Side-chain replacements in a minibinder against a Dabb family protein

Target, a Dabb family protein from Gemmatimonas sp.: MPMLVHAVYFWLRPDLSDDERASFESNLKALSAIPSQGCYIGTPASTDRPVIDRTYTWALVLLFRDMAEHDAYQVHPAHQQFVAQNKSRWSRVQIYDSE

Starting minibinder, 88 residues: SIERVRALRKLRKSKEEIKETLKSAIRAFLQIAIGDANPDNKLTKEDKKILESLVDSADKLVDAYSDKFSDEQLVAIILGILDSMPQA

The two are predicted to dock like this:
């Protein structure tokens, strides 16, 4: 059973070109190659009630065995590259880590 | 923290893996730093040439000096660089 859930929500800048949006999606999906217990990438579902925040652009949810696997993900070159290439493309990031 | 250094060190067993991780961290840091100097946070063609030149120099420095540091010291340097950068 996973020990840590790392849930990340990205709000992309509204002025991004189609190419920039496609590049972000491709780069985000490439993070699934980094070792984890599960990696789920998506956009807001069709659920629509006042308590549901549908304003984000992309969700990234990772399951890690322990803090060590989480730290290995954070320092992994693919994660470093993702951050470096894409930080200018989001206006907001919200992270929820739970265990 | 010391626990993070030890745990990460165990996951990267070879000096070569640690060196490649350090080189990657420096590249990411430099790319962000160069981009932050621009009002639109984008790298021009000239910026990309500068980045590759700096990365080449940094790679040579890592190769020349990494053996002077223990594996734990190198991991601590990596974490220091990455903790100074945006997280996701």
């Amino acid at each position: 059973m996973p020990m840590l859930v790392h849930a990340v929500y990205f709000w992309l800048r509204p002025d991004l070109s189609d190419d920039e949006r496609a590049s972000f999606e491709s780069n985000l999906k490439a993070l699934s190659a980094i070792p984890s217990q599960g990696c789920y990438i998506g956009t807001p579902a069709s659920t629509d009630r006042p308590v549901i925040d549908r304003t984000y652009t992309w969700a990234l949810v990772l399951l890690f065995r322990d803090m060590a696997e989480h730290d290995a993900y954070q320092v992994h070159p693919a994660h470093q590259q993702f951050v470096a290439q894409n930080k200018s493309r989001w206006s907001r990031v919200q992270i929820y880590d739970s265990e | 923290s010391i626990e993070r250094v030890r745990a990460l060190r165990k996951l990267r067993k070879s000096k070569e893996e640690i060196k490649e991780t350090l080189k990657s961290a420096i590249r990411a840091f430099l790319q962000i730093a160069i981009g932050d100097a621009n009002p639109d946070n984008k790298l021009t063609k000239e910026d990309k040439k500068i980045l590759e030149s700096l990365v080449d120099s940094a790679d040579k420095l890592v190769d020349a000096y990494s053996d002077k540091f223990s594996d734990e010291q190198l991991v601590a340097i990596i974490l220091g660089i990455l903790d100074s950068m945006p997280q996701a």

The site is largely a helical surface running from target Ala68 to Ser88. Binder helix 1 lies against target Ala68, Ala72 and Val75, helix 2 against Pro77, Gln80 and Ala84, and helix 4 against Val75 and Gln80. The binder's C-terminal loop reaches target Phe10 on a strand. Binder Arg4, Asp36 and Lys42 form salt bridges with target Asp71, Lys87 and Glu20, respectively.

All structures, and all gains, losses and neutral effects, are computed rather than measured. Each variant is built on and compared with the parent sequence, meaning the best design up to that point.

With p.Gln87Phe, predicted binding deteriorates sharply relative to the parent sequence. Gln87, in the binder's C-terminal loop, only grazes target Gln74 and Ile95, and the variant cannot be placed reliably on the target. A rigid aromatic ring may fit poorly where a flexible amide sat, but such light contacts do not explain so large a loss. Gln87 stays.

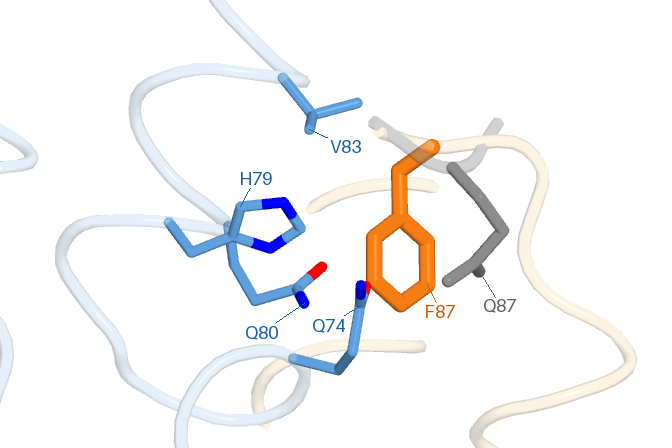
Binder p.Gln87Phe is shown with the old side chain in gray, the new one in orange, and target Gln74, His79, Gln80 and Val83 in blue. In every panel, a dashed line is a polar contact in that particular model; a bond that most other predictions lack is treated as absent in the text.

The next variant carries p.Ala7Tyr/p.Ser24Thr, and the expected outcome is a steep decline in binding. Binder Ala7 in helix 1 lies at the edge of target Ala68, while Ser24 in helix 2 meets target Pro77 and hydrogen bonds to Gln80. No dependable arrangement emerges for the variant. Either the large ring or the added methyl group could crowd the interface, and neither is kept.

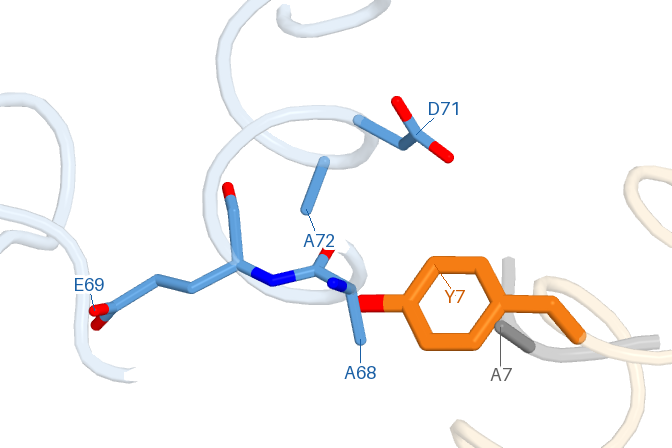
Binder p.Ala7Tyr is shown with target Ala68, Glu69, Asp71 and Ala72.

Introduced into the binder, p.Leu8Phe/p.Ala28Val gives a lower computed affinity and is set aside. Binder Leu8 in helix 1 rests on target Ala72 and Val75, and Ala28 in helix 2 on target Gln80. Both replacements enlarge side chains already in contact, which may hold the helices away, although the variant's placement is too uncertain to show this.

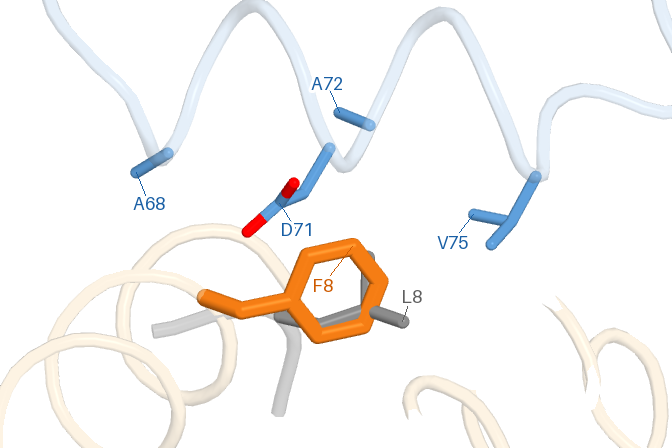
Binder p.Leu8Phe is shown with target Ala68, Asp71, Ala72 and Val75.

For p.Pro86Phe, modelled binding is weaker than in the parent sequence. Binder Pro86 sits against target Val83 and Lys87, whereas the variant has no well-defined bound position. Proline restricts the backbone, so it may help steer the C-terminal loop as well as supply nonpolar contact. It is retained.

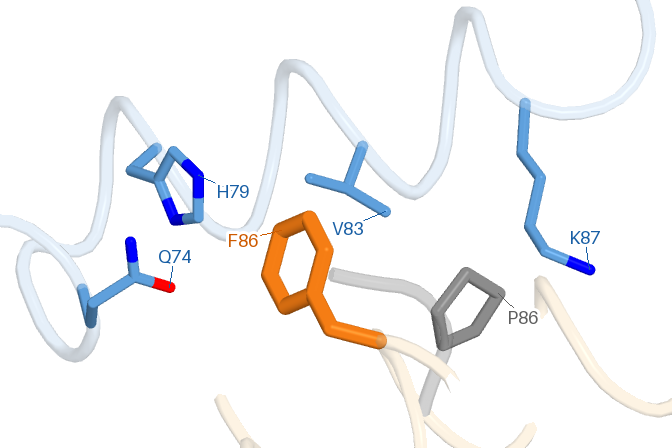
Binder p.Pro86Phe is shown with target Gln74, His79, Val83 and Lys87.

Binder helix 4 receives p.Ile78Met/p.Leu82Ser, and the predicted outcome is an improvement in binding. Met78 leans on target Val75, which Ile78 hardly reached. Ser82 exchanges leucine's contacts with target Val75 and Gln80 for a hydrogen bond to the backbone of target Gln74. The backbone of binder Ala88 also gains hydrogen bonds to target His6 and Tyr73, suggesting that the C-terminus seats better. This variant does not separate the two replacements, and both enter the parent sequence.

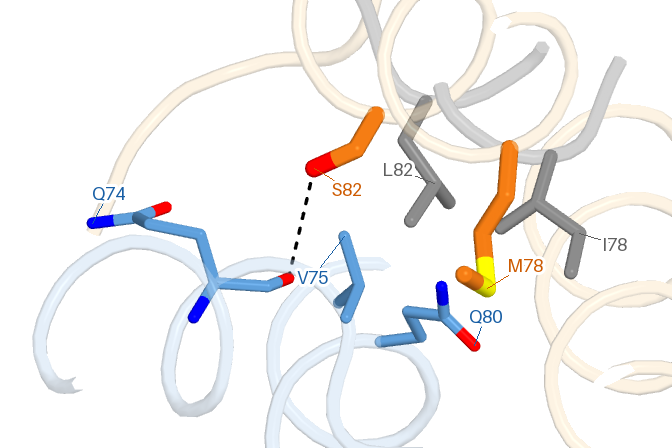
Binder p.Ile78Met/p.Leu82Ser is shown with target Gln74, Val75 and Gln80.

Placed in this new background, p.Thr21Gln/p.Ser82Gln leaves the expected affinity about the same. Binder position 21 in helix 2 shifts its contact from target Val75 to Pro77. Gln82 preserves the bond to the target Gln74 backbone, contacts Gln74 and Val75, and adds a hydrogen bond to Gln80. These gains may be offset as binder Leu8 loses target Val75 and binder Ala88 loses target Tyr73 and Phe82. The pair is not carried forward.

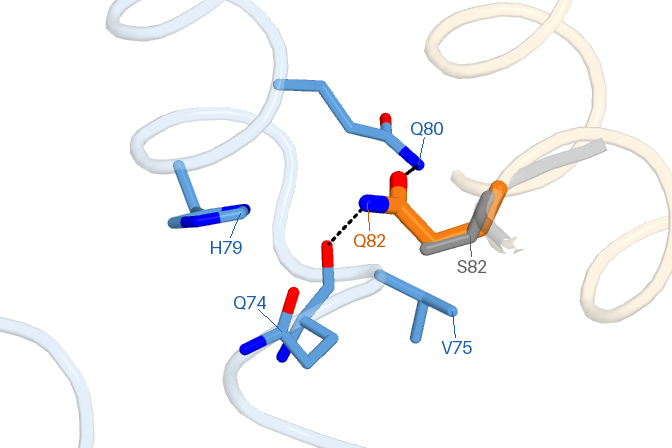
Binder p.Ser82Gln is shown with target Gln74, Val75, His79 and Gln80.

With p.Arg4Tyr/p.Ser82Asp, computed binding falls far below that of the parent sequence, which stands. No reliable complex is obtained. Tyrosine cannot reproduce the salt bridge from binder Arg4 to target Asp71, and a charged aspartate cannot donate a hydrogen bond as Ser82 may do to the target Gln74 backbone. Either change could account for the loss.

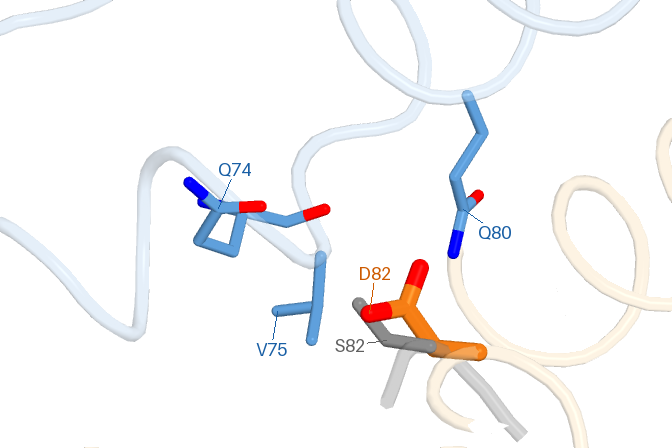
Binder p.Ser82Asp is shown with target Gln74, Val75 and Gln80.

A replacement is made at the binder's C-terminus, p.Ala88Val, and the modelled outcome is stronger binding. Alanine contacts target Phe10 and Phe82, and valine extends this to Val8, His79, Trp90 and Val93. Its backbone keeps the hydrogen bonds to target His6 and Tyr73 but loses that to His79. The branched side chain appears to fill a largely hydrophobic pocket more completely. Binder Ile32 and Pro86 also gain contact with target Val83 and Trp90, respectively, and the binder Gln87 backbone bonds to target Gln74. Val88 joins the parent sequence.

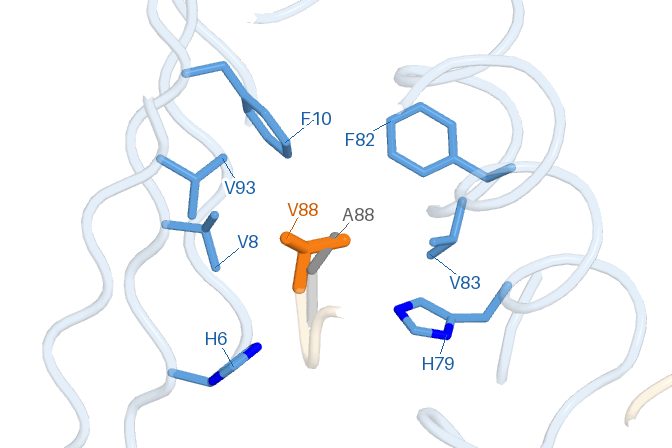
Binder p.Ala88Val is shown with target His6, Val8, Phe10, His79, Phe82, Val83 and Val93.

Introduced into binder helix 1, p.Leu11Tyr gives a predicted affinity that is essentially conserved. Leucine touches target Ala68, while tyrosine also reaches Glu69 and Ala72 and hydrogen bonds to Arg65. The wider contact brings no evident benefit, perhaps because these polar groups are equally well served by water. Leu11 stays.

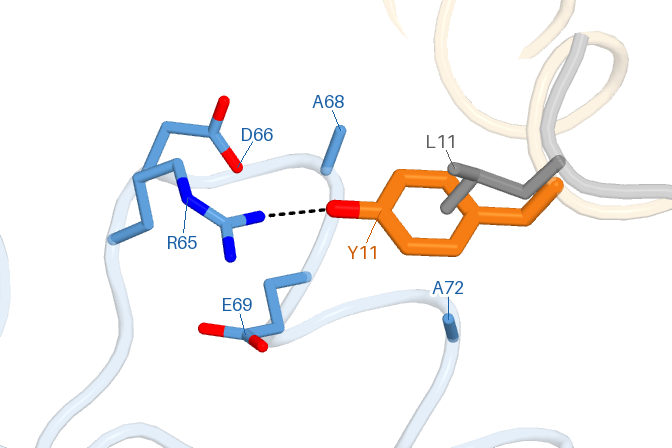
Binder p.Leu11Tyr is shown with target Arg65, Asp66, Ala68, Glu69 and Ala72.

For p.Leu8Tyr/p.Leu79Ile, expected binding remains near that of the parent sequence. Binder Leu8 contacts target Asp71, Ala72 and Val75, of which tyrosine keeps only Val75. In helix 4, Ile79 gives up leucine's contact with target Asp71 and just brushes Val75. Target Ala68 passes from binder Leu11 to Ala7, and binder Ser82 meets target Val75, which may compensate. Neither replacement is adopted.

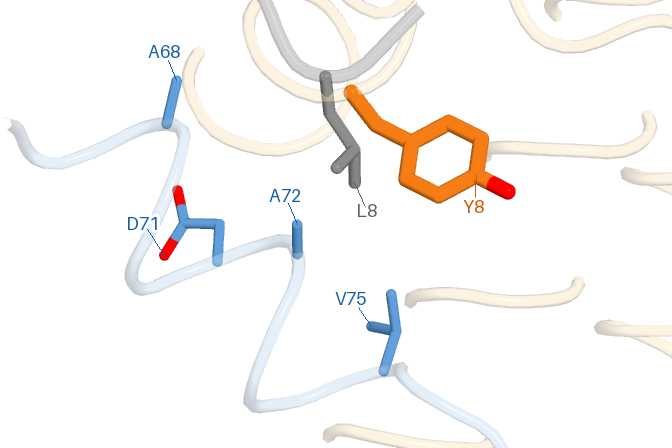
Binder p.Leu8Tyr is shown with target Ala68, Asp71, Ala72 and Val75.

The binder next receives p.Leu79Tyr/p.Val88Ile, and the computed outcome is a decline in binding. Tyr79 keeps contact with target Asp71, bonds to its backbone and reaches Val75. However, binder Leu8 loses target Asp71 and Val75, and binder Leu11 loses target Ala68. In the target pocket, Ile88 gains Val83, loses Val8, His79 and Phe82, and switches a backbone bond from Tyr73 to Gln74. Displacement of helix 1 or a poorer pocket fit could be responsible, and the pair is dropped.

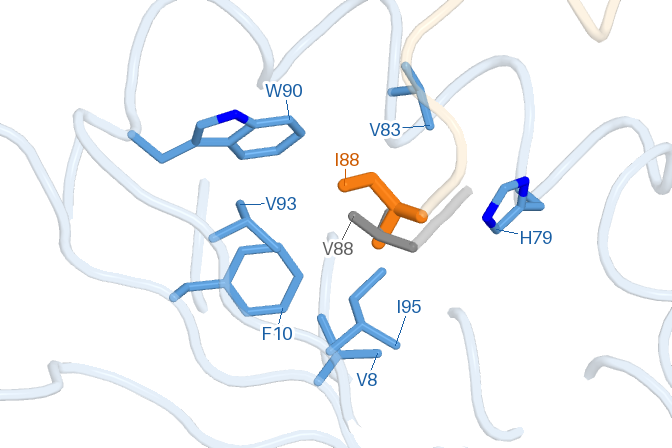
Binder p.Val88Ile is shown with target Val8, Phe10, His79, Val83, Trp90, Val93 and Ile95.

Made alone, p.Met78Ile gives an improved predicted affinity, so the starting residue returns to the parent sequence. Both side chains lie against target Val75, and binder Val88 loses its contact with target His79, so the contacts do not explain the gain. The result does suggest that the earlier benefit of p.Ile78Met/p.Leu82Ser came from the serine.

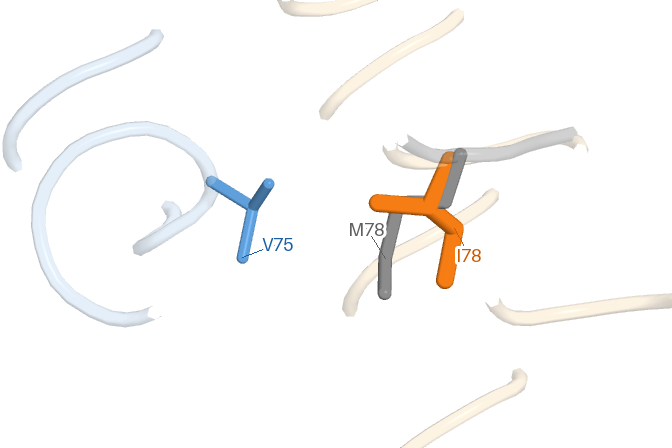
Binder p.Met78Ile is shown with target Val75.

With p.Leu8Arg/p.Lys42Glu, modelled binding deteriorates greatly, and the parent sequence is unchanged. Binder Arg8 makes no lasting contact where leucine covered target Asp71, Ala72 and Val75. In the loop, Glu42 puts a negative charge near target Glu20 in place of a salt bridge. The bridge from binder Arg4 to target Asp71 also disappears, as do contacts made by binder Leu11 and Thr21. Lost nonpolar packing and charge repulsion may both contribute.

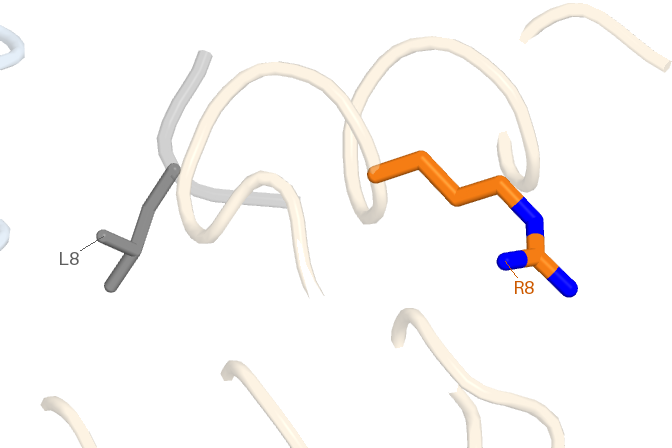
Binder p.Leu8Arg is shown with the old binder laid onto the new pose and no target residue near enough to draw.

The following variant carries p.Arg12Phe/p.Asn41Gly, both in binder loops, and the expected outcome is better binding. Arg12 skirts target Ala72, Val75 and His76, and Phe12 only skirts Val75. Gly41 gives up most of asparagine's contact with target Ser88. Elsewhere, binder Arg4 settles against target Asp71 and binder Val88 regains target His79. The local contacts offer no clear explanation, though glycine might ease the loop's conformation. Both replacements are carried forward, their separate effects unknown.

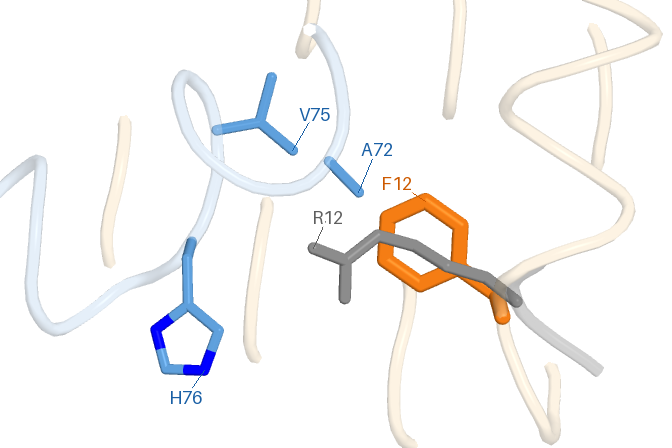
Binder p.Arg12Phe is shown with target Ala72, Val75 and His76.

Introduced together, p.Leu8Phe/p.Gly41Asp gives a computed affinity that is severely compromised. Binder Phe8 keeps leucine's contacts with target Asp71, Ala72 and Val75. Asp41 hydrogen bonds to target Ser88 but brings its charge close to Glu20, and the salt bridge from binder Lys42 is lost. Binder Ser24 also loses target Pro77, and the binder Ala25 backbone loses its bond to target Gln80. Repulsion is a plausible cause, although Phe8 cannot be excluded. Neither is kept.

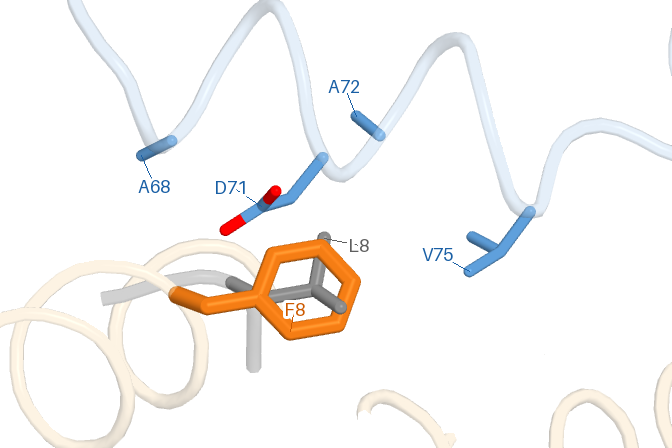
Binder p.Leu8Phe is shown with target Ala68, Asp71, Ala72 and Val75.

For p.Thr21Tyr/p.Val88Ile, predicted binding is about level with the parent sequence, which is retained. Binder Tyr21 extends threonine's contact with target Val75 to His76 and Pro77. Ile88 trades target Val8 for Val83 and again bonds to Gln74 instead of Tyr73, while binder Pro86 and Gln87 lose target Trp90 and Gln74, respectively. Isoleucine keeps target His79 and Phe82 this time, so its fit may depend on the accompanying replacement.

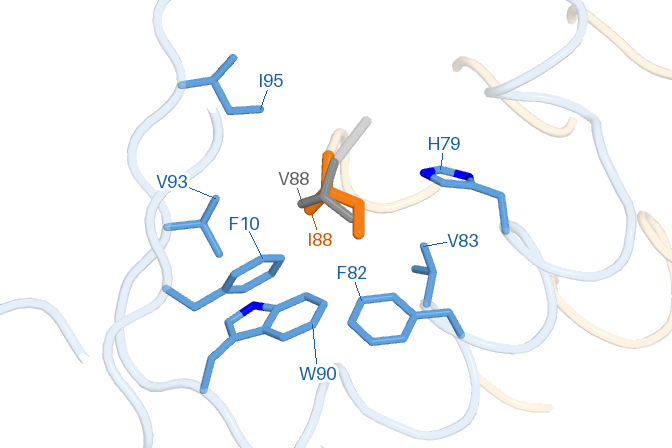
Binder p.Val88Ile is shown with target Phe10, His79, Phe82, Val83, Trp90, Val93 and Ile95.

The binder receives p.Leu11Glu/p.Ser24Pro, and the modelled outcome is no appreciable change in binding. Glu11 keeps contact with target Ala68, adds Ala72 and forms a salt bridge with Arg65. Pro24 stays against target Pro77, but the hydrogen bonds from binder Ser24 and the Ala25 backbone to target Gln80 are gone. The effects may cancel or may each be small, and the pair is not adopted.

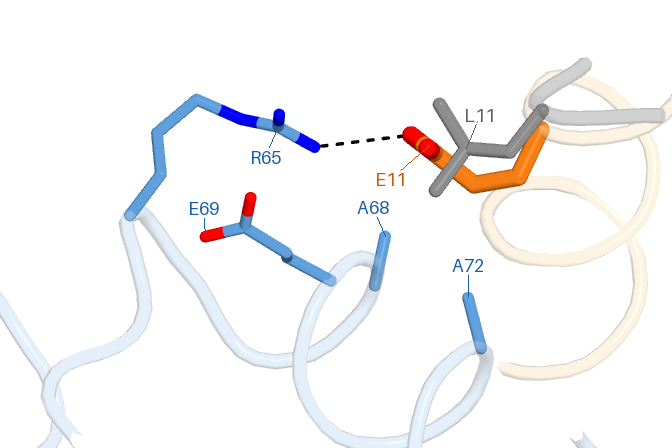
Binder p.Leu11Glu is shown with target Arg65, Ala68, Glu69 and Ala72.

The best design overall differs from the start by p.Arg12Phe/p.Asn41Gly/p.Leu82Ser/p.Ala88Val. It is predicted to bind far better than the starting minibinder, and its interface is modelled with confidence.

Final sequence: SIERVRALRKLFKSKEEIKETLKSAIRAFLQIAIGDANPDGKLTKEDKKILESLVDSADKLVDAYSDKFSDEQLVAIILGISDSMPQV

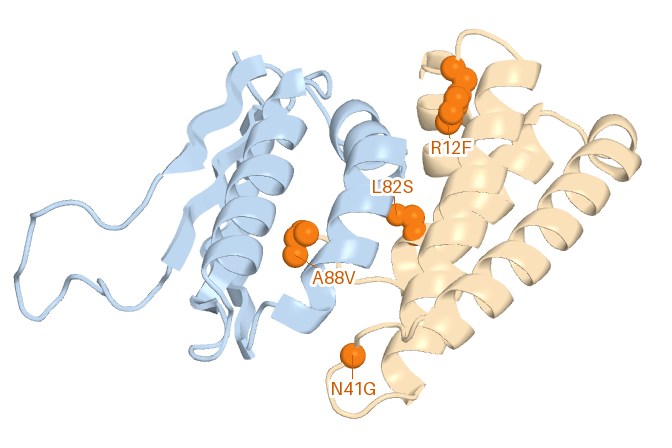
The whole final complex is shown with the target in pale blue, the binder in pale orange and the side chains that differ from the start as orange spheres.

Against this target, the predictions favor a binder whose C-terminus occupies the pocket formed by target Val8, Phe10, Phe82, Trp90 and Val93. Valine at binder position 88 does better than alanine, while isoleucine shows no advantage in either pairing. Leading into it, the favored binder residues are isoleucine at 78, a neutral hydrogen-bonding residue such as serine at 82, proline at 86 and glutamine at 87. Nonpolar binder Leu8 and Ile32 cover the target's helical surface, and binder Arg4, Asp36 and Lys42 complement target Asp71, Lys87 and Glu20, although positions 32 and 36 are untested. Binder Phe12 and Gly41 are favored as a pair.

The predictions disfavor phenylalanine at binder position 86 or 87. On the less certain evidence of paired replacements, they also disfavor acidic residues at 41 or 42 near target Glu20, aspartate at 82, loss of Arg4, arginine or phenylalanine at 8, and added bulk at 7 or 28. Variants with extra contacts from binder positions 11 and 21 show no predicted gain.